# Side-chain edits in a minibinder against an Actinocorallia DUF4873 protein

Target, a DUF4873 domain-containing protein from Actinocorallia (possibly one domain of it): MKSEAVGPSESDPGSSASMSASIEGKRTVYATIKFVKKVDVFAAGPGNSPVYWRGQFGKGDEREVLWPDVDVTIGDSAAVQVKVDGKAIELPSGKITISFVKGSAKARSVES

Starting binder, 78 residues: SEMERDYRRISRFLRRIRRLIREGKASKEEIKRLFKRMYDSLKDERAKENLKHFLIFYENDDKEFYEALENVPEEEEQ

Backbone model:
């Protein structure tokens, strides 16, 4: 059973947080990826570490980009719909990598 | 590169955090101290920023944090 003592050097221990104090301690969703058919996905930081997701995703799956610096490789861009700030982005055909950096997204063909 | 080396170190660090959480022997405060030590040892600023996000997700008990832990290899592999 934990003590409910309140430390003085930090502000209140999160109990007084208003809904507007949202950047720290809140999930920031930089992008949303919806899957419409089966496809292989690999999401990782630069240099393929750390790995955030790996595997086959399919129809009905959805993933949120929650790190400011993620490369997502998708085996077939036709299998996904990607939104940044609620706005769908255009993707090259075929196997792609999308680099998400602080809410901007840049998609590239893997084979080019 | 220094950036890729730091990101590999984060991956290895997450393996240790996963083990500590699974064993249930480390308090939340102990784990937060480990995050601080790792943060101070990183050289690349982007790697530092990514580590801070992992700590935020850990604090919020975010399932995506635990999913990332599950992707960490059992052993250090090349």
């Amino acid at each position: 059973m934990k003590s409910e003592a309140v430390g003085p050097s930090e502000s209140d221990p999160g109990s007084s947080a208003s809904m507007s104090a949202s950047i720290e301690g809140k999930r920031t969703v930089y992008a949303t990826i919806k899957f419409v058919k089966k496809v292989d996905v690999f999401a990782a930081g630069p240099g393929n570490s750390p790995v955030y997701w790996r595997g086959q995703f399919g129809k009905g799956d959805e993933r949120e980009v929650l790190w400011p610096d993620v490369d997502v490789t998708i085996g077939d861009s036709a299998a996904v719909q990607v939104k940044v700030d609620g706005k769908a982005i255009e993707l090259p055909s075929g196997k792609i990598t999308i680099s998400f950096v602080k809410g901007s997204a840049k998609a590239r063909s893997v084979e080019s | 590169s220094e950036m890729e080396r730091d990101y590999r170190r984060i991956s290895r660090f997450l393996r240790r955090i996963r083990r500590l959480i699974r064993e249930g022997k480390a308090s939340k405060e102990e784990i937060k101290r480990l995050f601080k030590r790792m943060y101070d040892s990183l050289k690349d600023e982007r790697a530092k920023e990514n580590l801070k996000h992992f700590l935020i997700f850990y604090e919020n008990d975010d399932k995506e944090f635990y999913e990332a832990l599950e992707n960490v290899p059992e052993e250090e592999e090349q």

The site centered on two target stretches, Pro46 to Tyr52 and Leu66 to Asp69, flanked by Gly25, Arg27 and Tyr30. Binder helix 1 lay along target Pro46, Gly47 and Pro50. Helix 3 set Phe54 and Phe57 against target Trp67 and its neighbors, while helix 4 reached target Val51 and Tyr52. All structures and outcomes were predicted computationally, not measured by experiment.

## 1. Leu14Phe + Glu64Gly + Asn71Phe

This variant ranked worse than the starting binder. Binder Leu14 had rested on target Pro50, binder Glu64 had formed a salt bridge with target Arg27, and binder Asn71 had hydrogen-bonded to the target Tyr52 backbone. The new side chains could supply neither polar interaction, but the variant could not be placed reliably and no edit could be singled out.

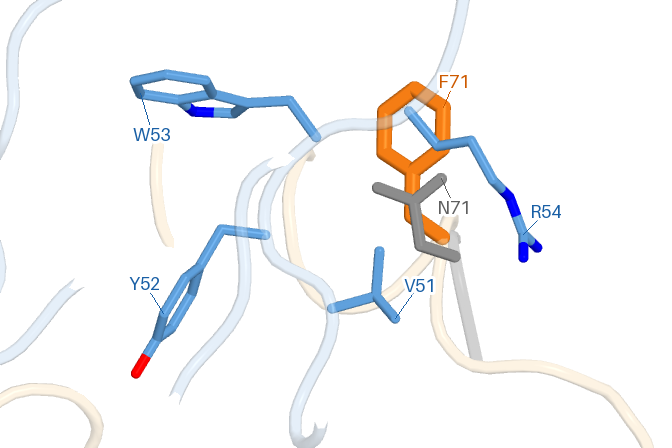
Asn71Phe laid onto the earlier pose near target Val51, Tyr52 and Trp53, with the old side chain gray, the new one orange and target residues blue. The close-ups each come from a single predicted structure, whose polar contacts are dashed; the description keeps to bonds found in a majority of the models.

## 2. Asn50Tyr

Asn50Tyr scored far below the parent sequence. In binder helix 3, Asn50 had hydrogen-bonded to target Tyr52. No dependable pose emerged with tyrosine, whose ring may have been too bulky here.

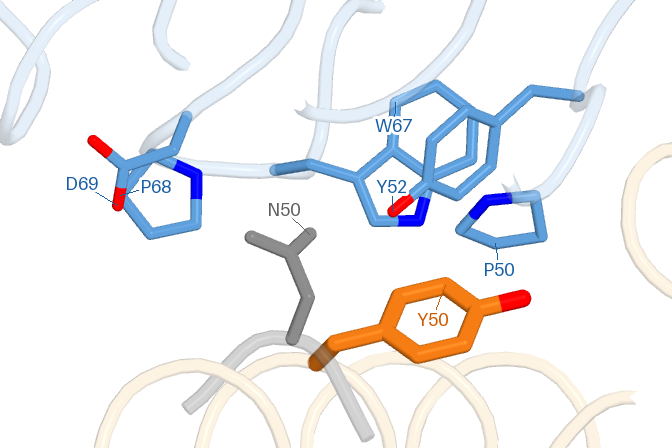
Asn50Tyr with target Pro50, Tyr52, Trp67 and Pro68.

## 3. Asn50Gln

The calculation disfavored Asn50Gln. Glutamine kept the amide that had bonded to target Tyr52 but added a methylene, and the pose was again uncertain. Length may have mattered more than hydrogen-bonding ability.

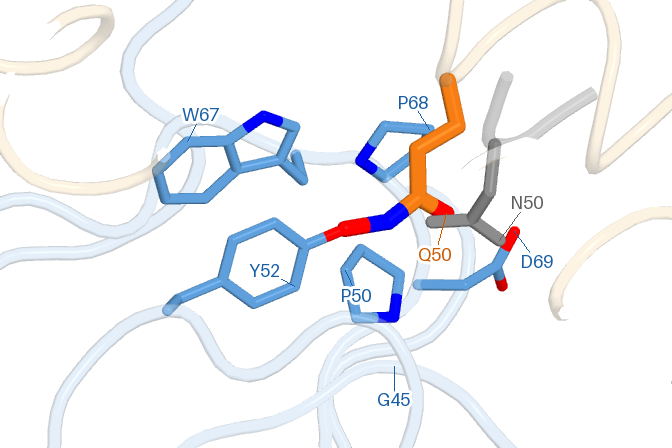
Asn50Gln with target Tyr52, Trp67, Pro68 and Asp69.

## 4. Asn50Thr

Asn50Thr ranked better and became the parent sequence. Threonine gave up the hydrogen bond to target Tyr52 and only grazed that residue, Trp67 and Pro68. Binder Tyr7 also lost its hydrogen bond to target Asp69. The contacts alone did not explain the gain, though a compact side chain may have let helix 3 settle more comfortably.

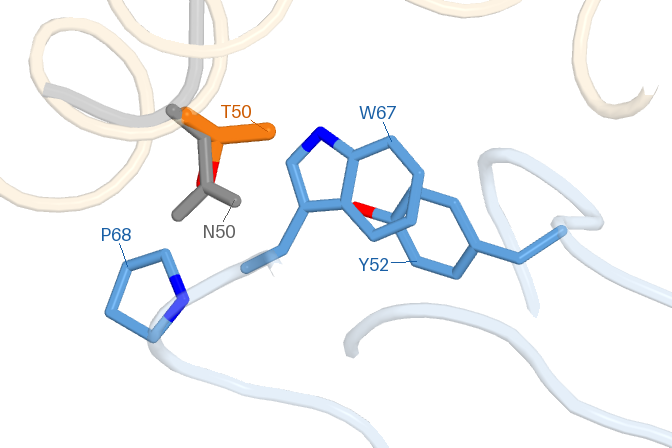
Asn50Thr near target Tyr52, Trp67 and Pro68, with the old binder laid onto the new pose.

## 5. Ser11Asn

Ser11Asn scored below the parent sequence. Binder Ser11, in helix 1, had packed on target Pro50, whereas asparagine only brushed Ser49 and Pro50. Binder Leu55 also came away from target Met19. The larger polar group probably suited the proline ring less well.

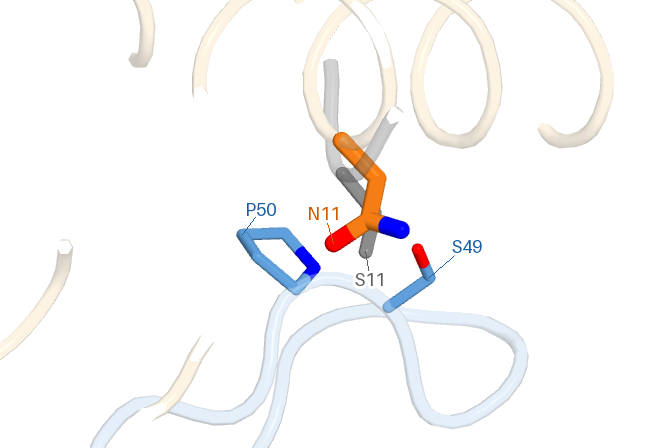
Ser11Asn with target Ser49 and Pro50.

## 6. Lys52Leu + His53Tyr + Tyr58Phe

The calculation favored this variant, and all three helix 3 edits were carried forward. Binder Lys52 had lain against target Ser22, while leucine found a nonpolar partner in Ile23. Like the histidine before it, binder Tyr53 hydrogen-bonded to target Tyr30 and packed on Pro68. It no longer packed on Tyr30, but added packing and a hydrogen bond at Thr28.

Binder position 58 had no lasting target contact in either form. Contacts from binder Leu55 to target Met19 and binder Phe57 to target Arg27 were lost. Better nonpolar matching and tyrosine's longer reach were plausible contributors, but neither was tested alone.

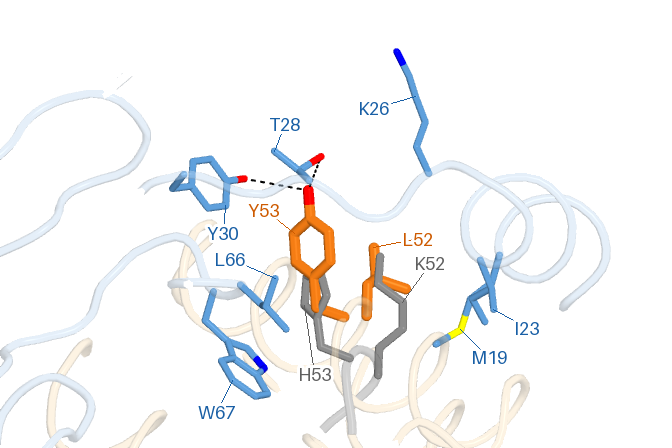
His53Tyr and Lys52Leu with target Met19, Ile23, Thr28 and Tyr30.

## 7. Ser11Asn

On the new parent sequence, Ser11Asn ranked far worse. Asparagine packed on target Ser49 in place of Pro50, again suggesting a poorer fit beside the proline.

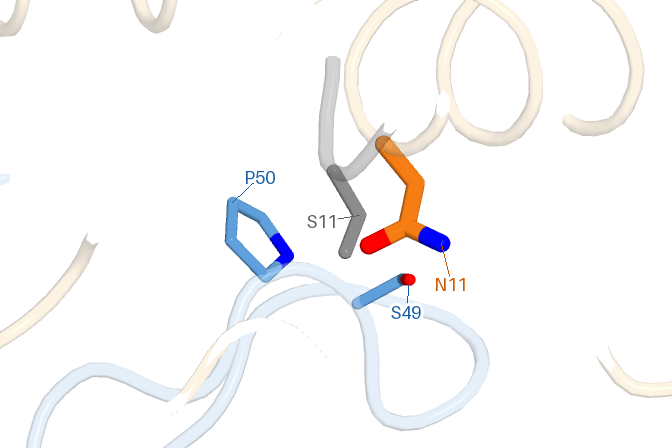
Ser11Asn beside target Ser49 and Pro50.

## 8. Phe35Tyr

Phe35Tyr was strongly disfavored. Neither ring at this binder helix 2 position made sustained contact with the target, and binder Leu55 regained target Met19. The interface offered no explanation, although the added hydroxyl may have disturbed the binder's own packing.

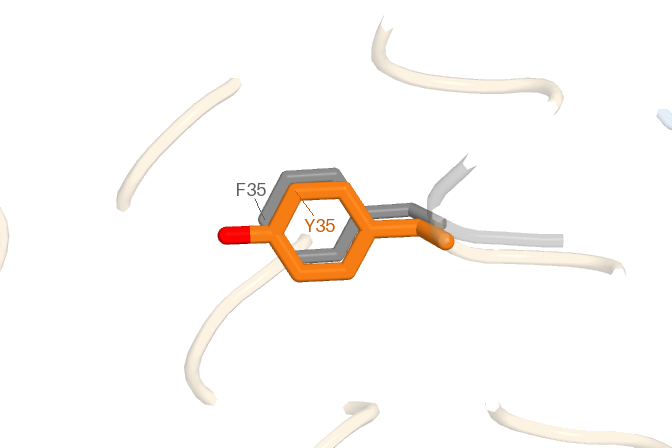
Phe35Tyr, with no target residue near enough to draw.

## 9. Thr50Phe

Thr50Phe scored far below the parent sequence. Binder Thr50 had by now been packing on target Trp67, but phenylalanine yielded no trustworthy pose. Together with the tyrosine and glutamine results, this pointed to limited room.

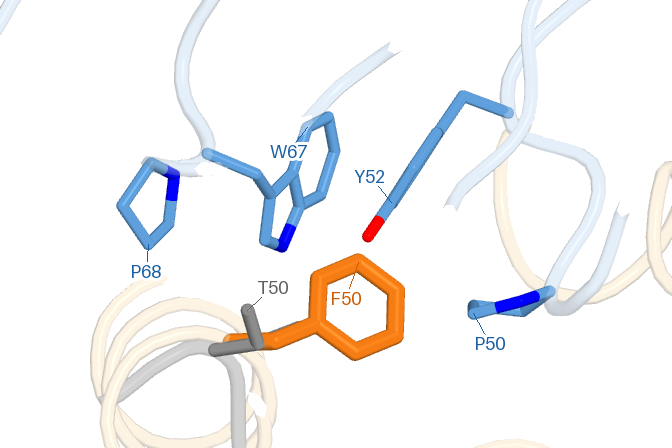
Thr50Phe laid onto the earlier pose among target Pro50, Tyr52, Trp67 and Pro68.

## 10. Ile56Leu

Ile56Leu scored above the parent sequence and was kept. In binder helix 3, isoleucine had packed on target Ile23. Leucine lay against the target loop at Gly25 and Lys26, while binder Tyr53 picked up Ile23. Branching one carbon farther from the backbone may have suited this loop, and leucine's greater helix propensity could also have helped.

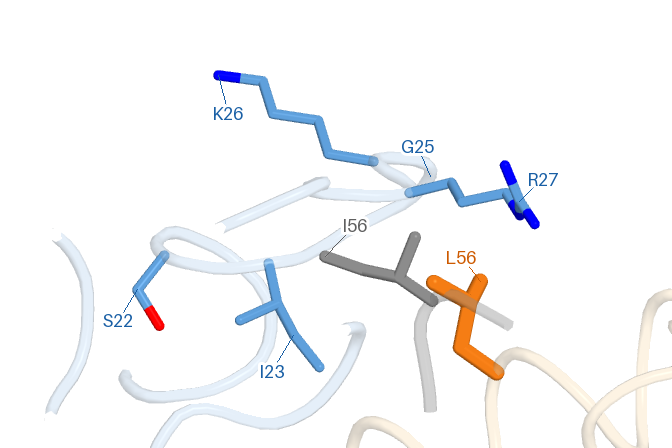
Ile56Leu with target Ile23, Gly25 and Lys26.

## 11. Ser11Asn

With Leu56 in place, Ser11Asn ranked far worse. This time asparagine kept serine's contact with target Pro50 and added Ser49, and binder Arg46 gained packing on target Asp69. Loss of the proline contact therefore could not be the whole explanation. Asparagine's bulk or its weak helix propensity may have been responsible.

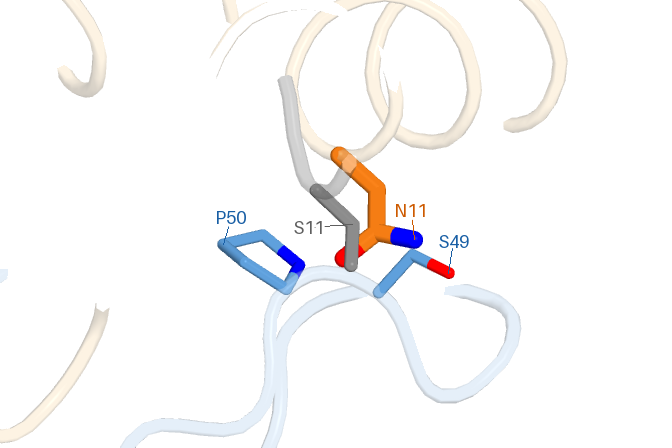
Ser11Asn next to target Ser49 and Pro50.

## 12. Asp6Glu + Ser11Asn + Glu23Ser

This set of helix 1 edits was disfavored. Binder positions 6 and 23 had no persistent target contact before or after, while Asn11 shifted from target Pro50 to Ser49. Given how it had fared on its own, Ser11Asn was the likeliest cause.

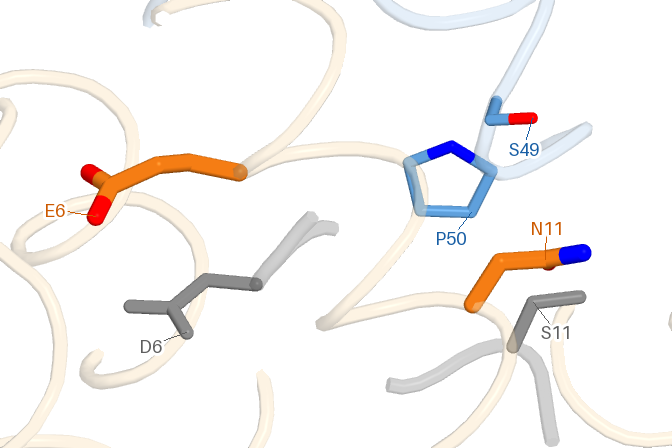
Ser11Asn and Asp6Glu, with target Ser49 and Pro50.

## 13. Glu49Asp

Glu49Asp scored far below the parent sequence. Binder Glu49, in helix 3, had both packed on target Pro68 and formed a salt bridge with target Lys102. Aspartate kept the bridge but lost the packing, suggesting that glutamate's extra methylene mattered and charge alone was insufficient.

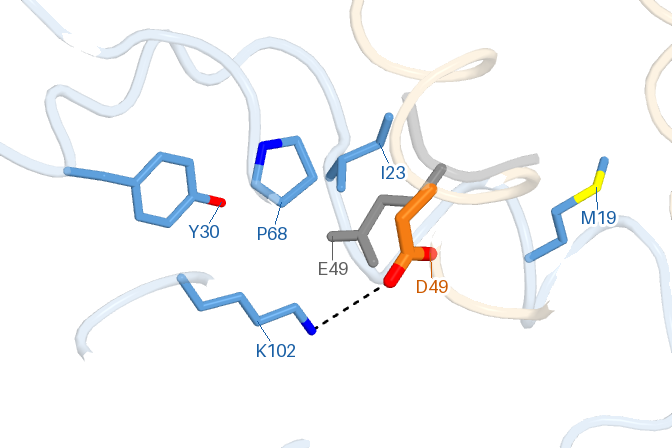
Glu49Asp with target Tyr30, Pro68 and Lys102.

## 14. Tyr39Ala

Tyr39Ala ranked about level with the parent sequence and was not adopted. Removing the ring from binder helix 2 ended its contact with target Met19, and binder Leu52 lost target Ile23. These contacts with the target helix apparently contributed little.

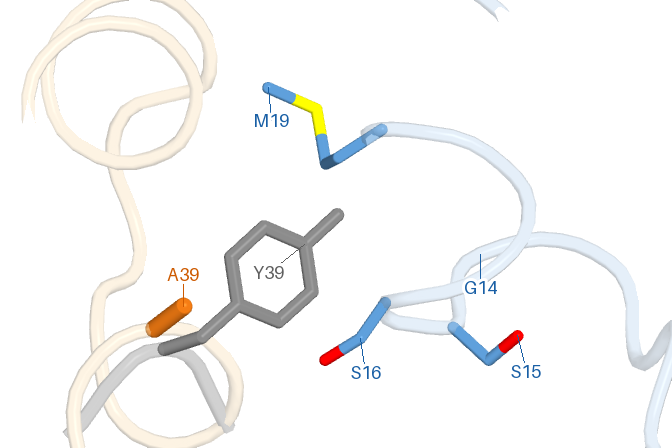
Tyr39Ala with target Ser15, Ser16 and Met19.

## 15. Ala68Phe

The calculation strongly disfavored Ala68Phe. Alanine in binder helix 4 had only skimmed target Val51, Tyr52 and Trp67. Phenylalanine packed on Tyr52 and Trp67, and binder Tyr53 also reached Trp67. However, binder Phe54 lost target Pro50, and binder Tyr39 and Leu52 lost target Met19 and Ile23, respectively. The ring may have wedged the binder out of position.

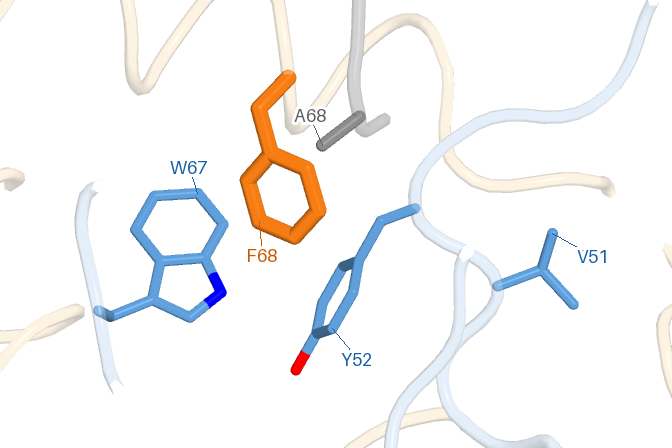
Ala68Phe with target Val51, Tyr52 and Trp67.

## 16. Tyr39Ala + Glu59Leu + Asn60Leu

This variant ranked far worse. The contacts with target Met19 and Ile23 disappeared as they had with Tyr39Ala alone, and binder Leu56 also lost target Lys26. Binder positions 59 and 60 held no stable target contact in either form. Since Tyr39Ala alone had been neutral, suspicion fell on the leucines, which added hydrophobic surface without finding a target partner.

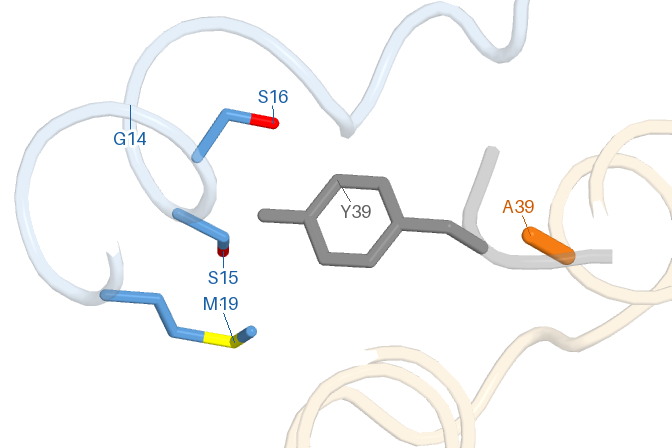
Tyr39Ala from the combined variant, with target Ser15, Ser16 and Met19.

## 17. Phe57Tyr

Phe57Tyr scored about the same as the parent sequence, which was retained. In binder helix 3, tyrosine preserved the packing on target Leu66 and Trp67, reached Arg27 and hydrogen-bonded to the Leu66 backbone. Binder Asn71 also gained target Trp53. The cost of removing water from the hydroxyl may have offset these additions.

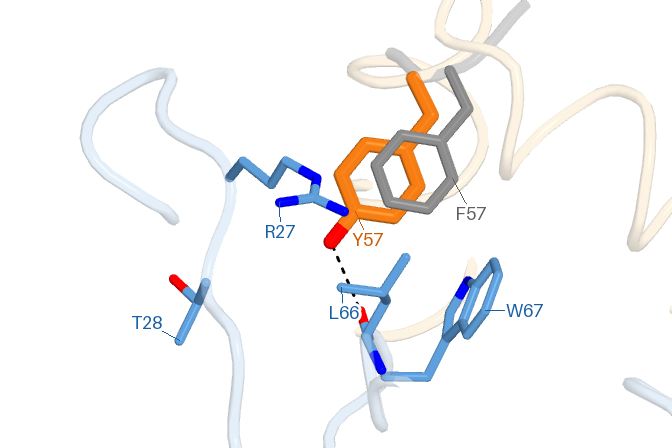
Phe57Tyr with target Arg27, Leu66 and Trp67.

## Final design

The best design came from variant 10 and carried Asn50Thr + Lys52Leu + His53Tyr + Ile56Leu + Tyr58Phe. It ranked far better than the starting binder, and its interface was predicted with confidence.

Final sequence: SEMERDYRRISRFLRRIRRLIREGKASKEEIKRLFKRMYDSLKDERAKETLLYFLLFFENDDKEFYEALENVPEEEEQ

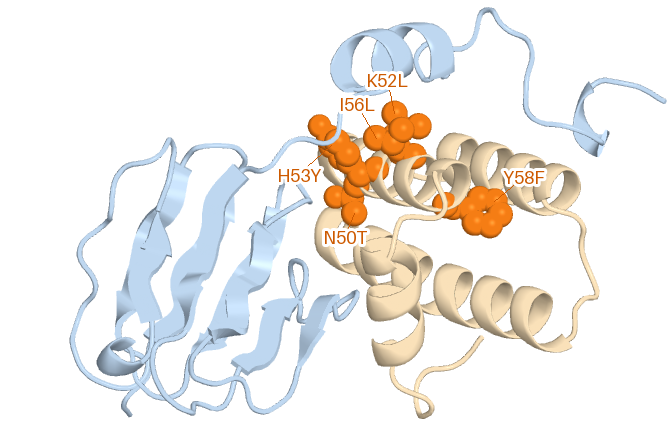
The final complex, with the target pale blue, the binder pale orange and side chains that differ from the start as orange spheres.

## What the predictions favored

Binder helix 3 carried the center of the modelled interface. Phe54 covered target Pro50, Tyr52 and Trp67, and either phenylalanine or tyrosine at binder 57 served on target Leu66 and Trp67. The predictions favored compact threonine at binder 50, leucine at 56 against target Gly25 and Lys26, and glutamate at 49, long enough for both target Pro68 and Lys102. Binder Leu52 and Tyr53, facing target Ile23 and Tyr30, were favored as part of a set with Phe58.

Around this center, binder helix 1 followed target Pro46 to Pro50. Salt bridges joined binder Arg46 to target Asp69, and binder Asp62 and Glu64 to target Arg27, although none was tested alone.

The predictions favored keeping binder positions 11, 50 and 68 small. They argued against asparagine at 11, glutamine or aromatic rings at 50, phenylalanine at 68, aspartate at 49, tyrosine at 35 and, probably, the leucine pair at 59 and 60. Fit appeared to matter more than added bulk or extra hydrogen bonds.